Designing a nanobody against 4-hydroxy-4-methyl-2-oxoglutarate aldolase

The target was 4-hydroxy-4-methyl-2-oxoglutarate aldolase from Gammaproteobacteria.

Target sequence: MNDFVVADLCDQNDDIEIIKPIFQSYGLNKSFSGKIKTVKVHNDNSYIKKLLENDGDGFIMVVDGGGSLECALMGDNLAEQACKNNWKGILINGCIRDSEIINTLPISIKALNTCPIKSIKNNKGEYDSNLSFGGVTFINGNYIYSDSDGIIISTKDLLQEN

Starting nanobody, numbered sequentially along the chain: EVQLVESGGGLVKPGGSLRLSCAASGRPVSSLTMAWFRQAPGKEREFVSAITRRGVTVYADSVKGRFTISRDNAKNSLYLQMNSLRAEDTAVYYCAAMDTRAPVNKAEKYGYWGQGTLVTVSS

Predicted starting complex, target first:
Amino acid sequence: MNDFVVADLCDQNDDIEIIKPIFQSYGLNKSFSGKIKTVKVHNDNSYIKKLLENDGDGFIMVVDGGGSLECALMGDNLAEQACKNNWKGILINGCIRDSEIINTLPISIKALNTCPIKSIKNNKGEYDSNLSFGGVTFINGNYIYSDSDGIIISTKDLLQEN
Amino acid sequence: EVQLVESGGGLVKPGGSLRLSCAASGRPVSSLTMAWFRQAPGKEREFVSAITRRGVTVYADSVKGRFTISRDNAKNSLYLQMNSLRAEDTAVYYCAAMDTRAPVNKAEKYGYWGQGTLVTVSS
């Protein structure tokens, strides 16, 4: 269930970090939430592709592409694979392509911008490391929440009833 | 060449259900992006739902939660289960298919179309 408003979560909770508003929205869906699953890459989408083969239910993939604007780390083919495997959302410190097609798919993707150049596939990357971008640190198992107004992270599941 | 034949339309009361079928020939439905579009009198054709080659389903907001698209590869058929029908669902429903990479809700990208089946939701 994704019945939340990021602004309300910010008003109701003290233990949150706010990500800098530098990401554009793609995909048919406008919001996502879940547990952070990190991957770090450099112009190489091999590790993103492999991770998307897993069931993504309950997880949000956070990709640190180093802020590179030189290529797209994801296109329509990988976005469709993400949908098929239940990935509700993906945050990418980098670029995507095929945005017109991606915007019709039932997923929410945040990325820096678009780039028409494909990435390489040299089987390089790193899973599960802490990532630092957007003014925050992303840690596996923490929770991320995104809607049209912004993106936040918390060490706690803010949607649990207390 | 792909041929598409719809069936299952008819008259139903508000709140009722119908199941539309689309029999395909010429190519496997699993090799195509397939969709349902509808057209009410005096209105433009509108996107209802699609299923991609990989099986990703997409729904227009107006039908989400009420309609379910599916396919049966063995019968080479596409289906639309329509529940909680409303008067505004009254339209001719069209089965469509495309074999290209394109946004699923763009009717002009679909190269194969059925003849349509009329659904009337009325008291």

All structures were computed, so every effect on binding should be read as a prediction rather than a measurement.

The first variant carried V104L in the nanobody's CDR3, and it scored above the starting design. Val104 had only grazed the target's Thr104, whereas Leu104 packed against that helical residue and formed a backbone hydrogen bond with it. Leucine reaches one carbon farther than valine, which probably helped close the gap. This variant became the current lead.

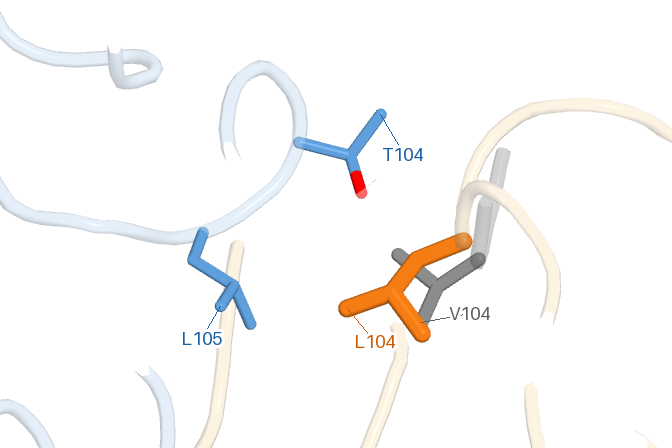
V104L beside target Thr104 and Leu105, with the old side chain in gray, the new one in orange and target residues in blue. The close-ups each come from a single predicted structure, whose polar contacts are dashed; some don't hold up in repeat predictions, and the text doesn't count them.

With T52R in CDR2, predicted affinity was far lower than that of the current lead. The binder's Thr52 had both hydrogen-bonded to and packed against target Glu80, but the variant could not be placed reliably on the target. Although arginine complements glutamate in charge, it may have been too long for a site where a small hydroxyl side chain already reached its partner.

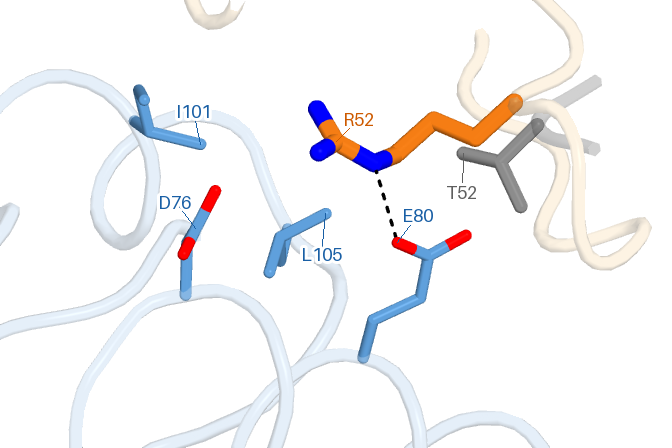
T52R with target Asp76, Glu80, Ile101 and Leu105.

The CDR3 mutation P103L was far inferior by the score. Binder Pro103 had rested against Glu100 and Ile101 on a target helix, and with leucine there was no dependable model of the complex. The compact ring of proline, its restraint on the backbone, or both may have been needed.

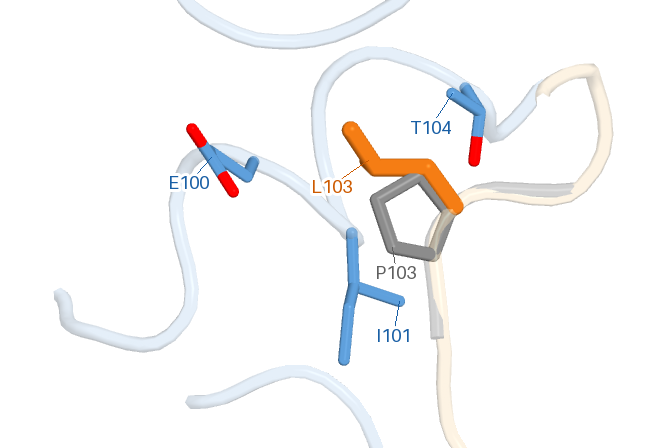
P103L laid onto the earlier design's pose, near target Glu100, Ile101 and Thr104.

R101N, also in CDR3, scored far below the current lead. The binder's Arg101 had formed salt bridges with target Asp76 and Asp98, and without it the binding mode was uncertain. Asparagine is neutral and much shorter, so it presumably supplied neither the charge nor the reach that suited this acidic patch.

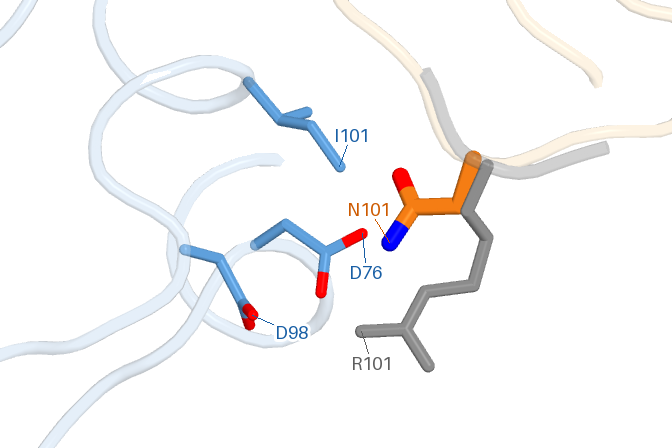
R101N superimposed on the earlier pose, with target Asp76, Asp98 and Ile101.

The next variant, P103G, had much lower predicted affinity. No convincing complex emerged. Glycine has no side chain to replace proline's packing against target Glu100 and Ile101, and it probably also made CDR3 more flexible.

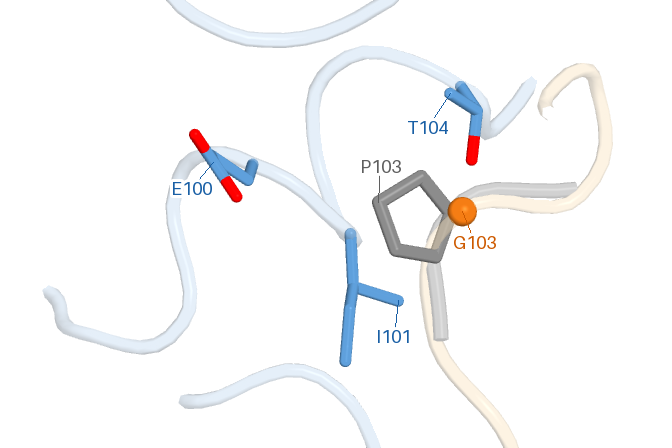
P103G overlaid on the earlier pose, beside target Glu100, Ile101 and Thr104.

N105F+K106S changed adjacent CDR3 residues and was superior by the score. Binder Asn105 had scarcely reached target Thr104, while Phe105 packed against both Thr104 and the target loop residue Leu28. An aromatic ring offers a broad nonpolar face to such neighbors. Neither lysine nor serine at binder position 106 made a steady contact, so the phenylalanine was a plausible source of the gain, although this variant did not separate the two effects. Both mutations joined V104L in the current lead.

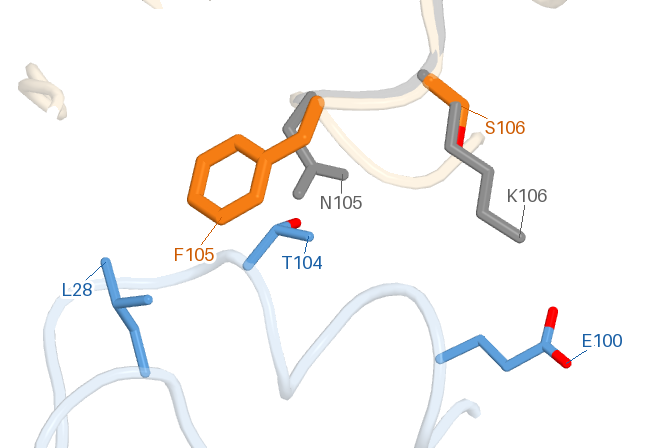
N105F+K106S with target Leu28, Glu100 and Thr104.

Combining a CDR2 mutation with a reversion in CDR3, R53T+L104V scored far below the current lead. Binder Arg53 had only brushed target Glu80, while Leu104 had provided packing and a backbone hydrogen bond at target Thr104. The variant had no well-defined placement. Shortening the leucine probably contributed, but so might removing a positive charge near an acidic surface, and the loss could not be assigned to either alone.

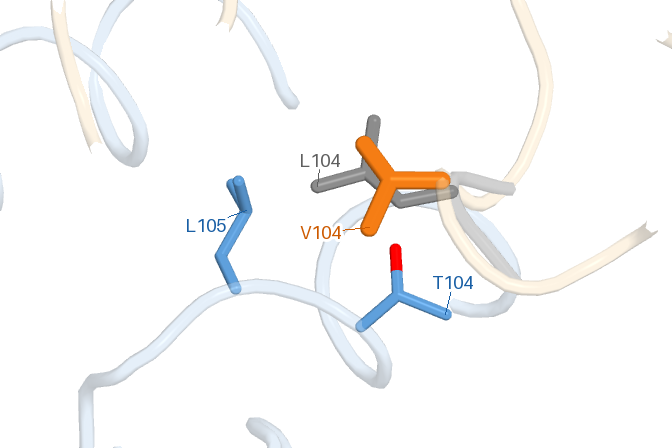
The L104V mutation laid onto the earlier pose, with target Thr104 and Leu105.

Predicted affinity was lower with L104I. The binder's Ile104 kept the backbone hydrogen bond to target Thr104 but lost the packing that leucine had made. Because the two side chains are isomers, the difference pointed to shape: isoleucine, like the original valine, branches next to the backbone, and leucine's more distant branch seemed to meet the target better.

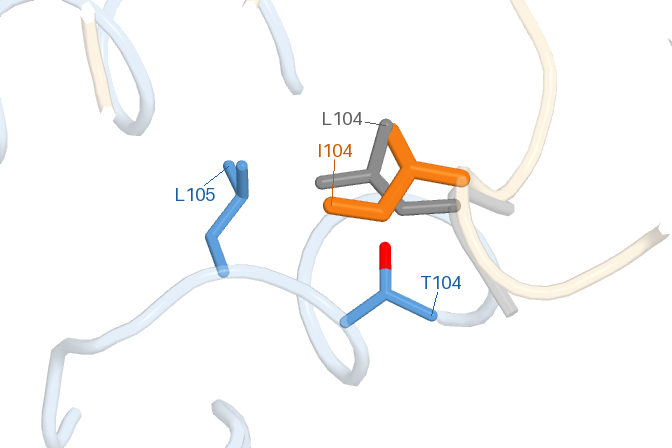
L104I next to target Thr104 and Leu105.

T57Y, in CDR2, scored about level with the current lead. Threonine and tyrosine alike made only glancing contact with target Pro106, so the larger ring apparently found nothing useful to pack against. The binder kept Thr57.

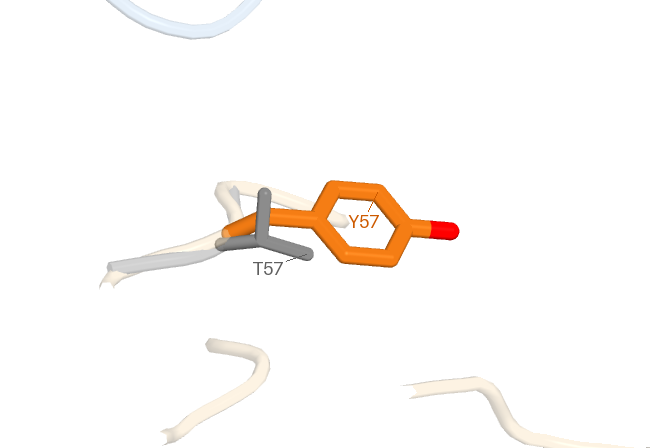
T57Y, with no target residue close enough to be drawn.

The variant with F105V in CDR3 was far inferior by the score. Binder Val105 still packed against target Thr104 but no longer reached Leu28, and a new hydrogen bond from binder Arg54 to target Gln81 did not compensate. With Ser106 unchanged, this comparison isolated the value of phenylalanine over valine. It suggested that the side chain had to be large enough to span both target residues, and that being nonpolar was not sufficient.

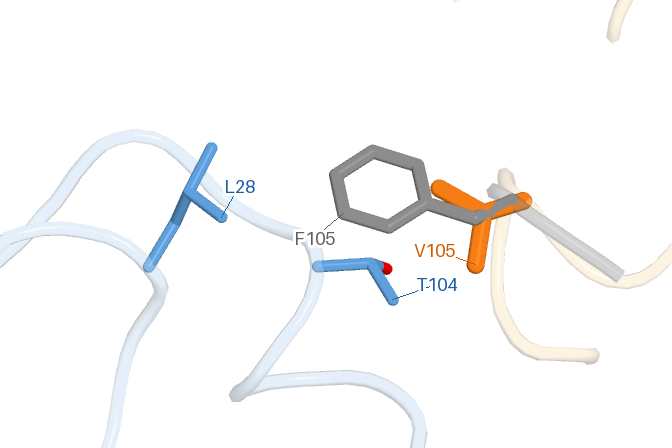
F105V with target Leu28 and Thr104.

A102M, another CDR3 mutation, gave much lower predicted affinity. Both alanine and methionine touched target Ile101 only lightly, so the contacts did not explain the loss. One possibility was that a long side chain between binder Arg101 and Pro103 disturbed the loop.

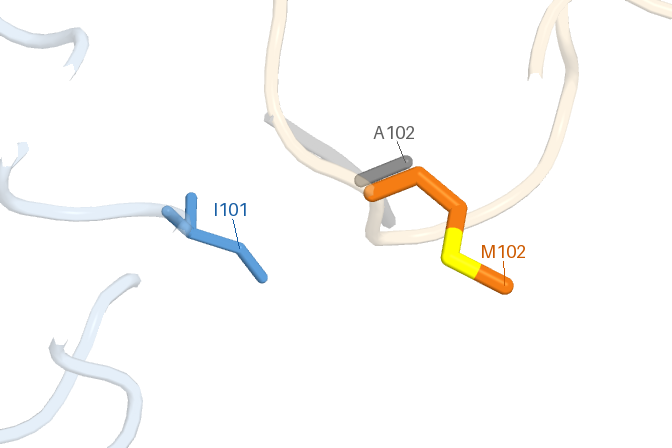
A102M near target Ile101.

L104S scored far below the current lead. Where binder Leu104 had sat against target Thr104, the serine variant gave no trustworthy binding geometry. Serine is small and polar, and its result fitted the inference that this position needed nonpolar bulk of a particular shape.

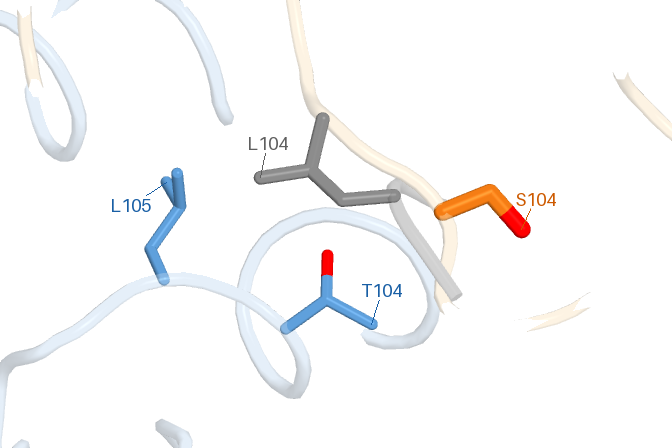
L104S superimposed on the earlier pose, beside target Thr104 and Leu105.

R101N was then tried in the background containing N105F+K106S, and it was again far inferior by the score. Removing the arginine that paired with target Asp76 and Asp98 once more left the complex unresolved. The added packing from binder Phe105 evidently could not stand in for that charged contact.

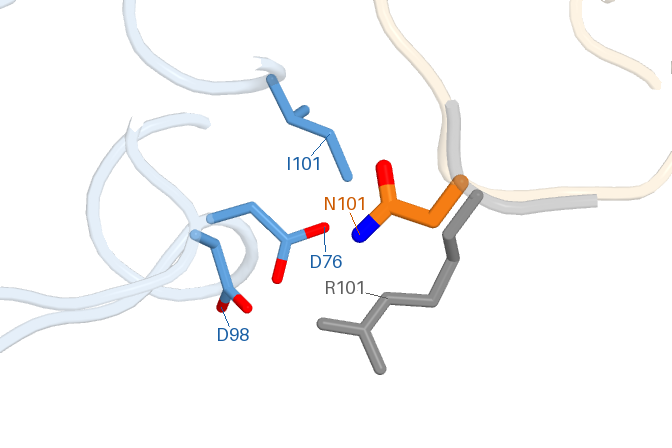
R101N overlaid on the earlier pose, near target Asp76, Asp98 and Ile101.

For the CDR2 pair V56Y+V58F, predicted affinity was far lower. Binder Val56 had nestled among target Glu80, Cys83, Lys84 and Pro106, and binder Val58 had also packed against Pro106. The variant could not be positioned with confidence. Two aromatic rings may have overcrowded a surface that the valines already fitted, although either mutation alone could have been responsible.

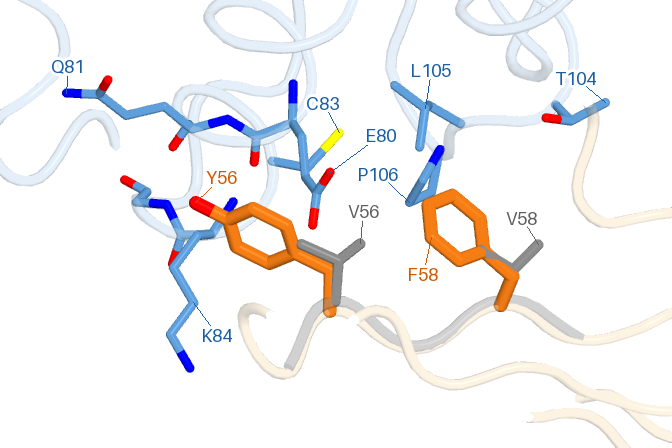
V56Y+V58F laid onto the earlier pose, with target Glu80, Gln81, Cys83, Lys84, Asn85, Thr104, Leu105 and Pro106.

The P103S variant scored far below the current lead. Like leucine and glycine at this binder position, serine yielded no reliable complex. It is fairly close to proline in size, but it probably lacked the rigidity and nonpolar surface that proline brought to target Glu100 and Ile101.

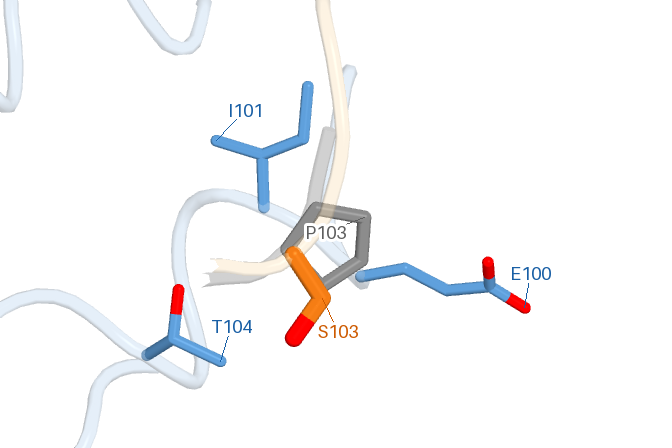
P103S placed on the earlier pose, with target Glu100, Ile101 and Thr104.

With R54L in CDR2, predicted affinity was higher. Binder Arg54 had hydrogen-bonded to target Asn77, made backbone hydrogen bonds with Glu80 and Lys84, and packed against Glu80. Leu54 retained only the contacts with Glu80. Meanwhile, binder Arg101 gained a hydrogen bond to target Asn77 and packing against Asp76, while giving up its salt bridge with Asp98. Leucine may have preserved the useful nonpolar part of the old side chain while letting Arg101 settle against this helix. R54L was carried forward into the current lead.

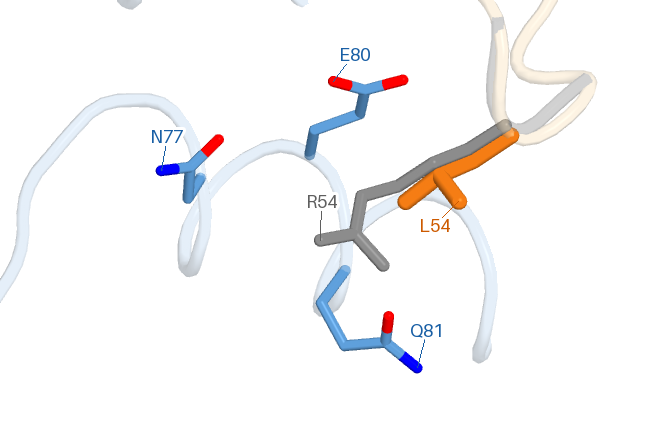
R54L with target Asn77, Glu80 and Gln81.

The CDR3 pair L104M+F105Y was far inferior to this new lead by the score. Binder Met104 packed against target Thr104 without the backbone hydrogen bond, and Tyr105 kept contact with Thr104 but lost target Leu28. Farther away, binder Val58 lost its packing against target Pro106. Binder Arg101 regained the salt bridge to target Asp98 but lost its packing against Asp76 and its hydrogen bond to Asn77. Two chemically conservative mutations thus appeared to shift the wider interface, though their separate contributions were unknown.

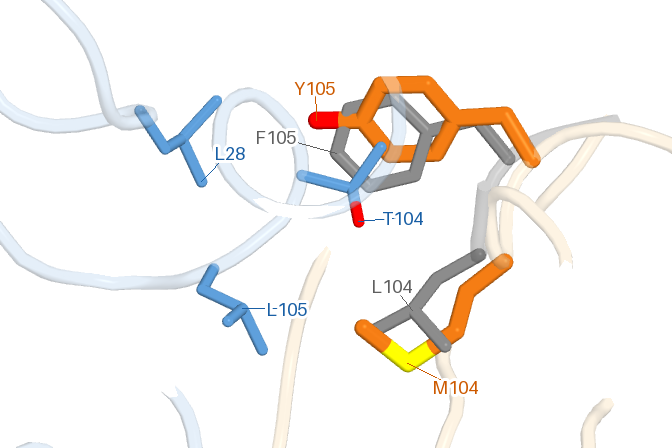
L104M+F105Y beside target Leu28, Thr104 and Leu105.

P103T scored below the current lead. Binder Thr103 maintained the packing against target Glu100 and Ile101, and the penalty was smaller than those seen with leucine, glycine or serine in earlier leads. The contacts alone did not account for the drop. Threonine's compact, branched side chain may have approximated the bulk of proline without restraining the backbone as well.

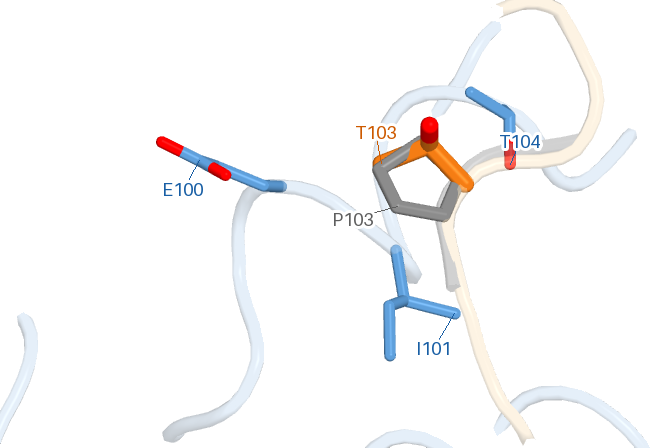
P103T with target Glu100, Ile101 and Thr104.

The best design overall was R54L+V104L+N105F+K106S. Its predicted affinity was far higher than that of the starting nanobody, and its interface was modeled with confidence.

Final sequence: EVQLVESGGGLVKPGGSLRLSCAASGRPVSSLTMAWFRQAPGKEREFVSAITRLGVTVYADSVKGRFTISRDNAKNSLYLQMNSLRAEDTAVYYCAAMDTRAPLFSAEKYGYWGQGTLVTVSS

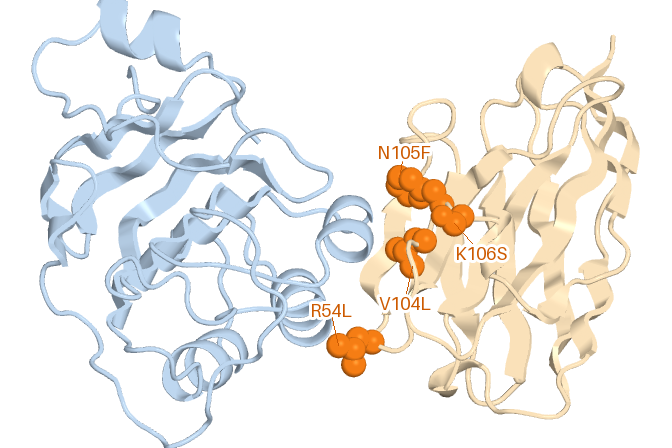
The whole final complex, with the target in pale blue, the binder in pale orange and the side chains that differ from the start as orange spheres.

Taken together, the predictions favored a binder that met this target's acidic patch with one long, positive side chain and covered the neighboring surface with closely fitted, mostly nonpolar ones. In CDR3, that meant arginine at 101, which in the final model formed salt bridges with target Asp76 and Glu80 and a hydrogen bond with Asn77. It also meant a compact, rigid proline at 103 against target Glu100 and Ile101, leucine at 104 for packing and a backbone hydrogen bond at target Thr104, and phenylalanine at 105 to span target Thr104 and Leu28. In CDR2, the favored residues were a small hydrogen-bonding threonine at 52 and a nonpolar leucine at 54, both against target Glu80, with valine at 56 against target Cys83, Lys84 and Pro106 and valine at 58 against Pro106.

The predictions argued against exchanging binder Arg101 for a short neutral residue, replacing Pro103, shrinking Phe105, or putting a small or beta-branched side chain at 104. They also disfavored long side chains at 52 and 102, paired aromatic rings at 56 and 58, and methionine at 104 together with tyrosine at 105. Extra bulk made little difference at 57, and it appeared to help only where it reached target surface that the smaller residue had left uncovered.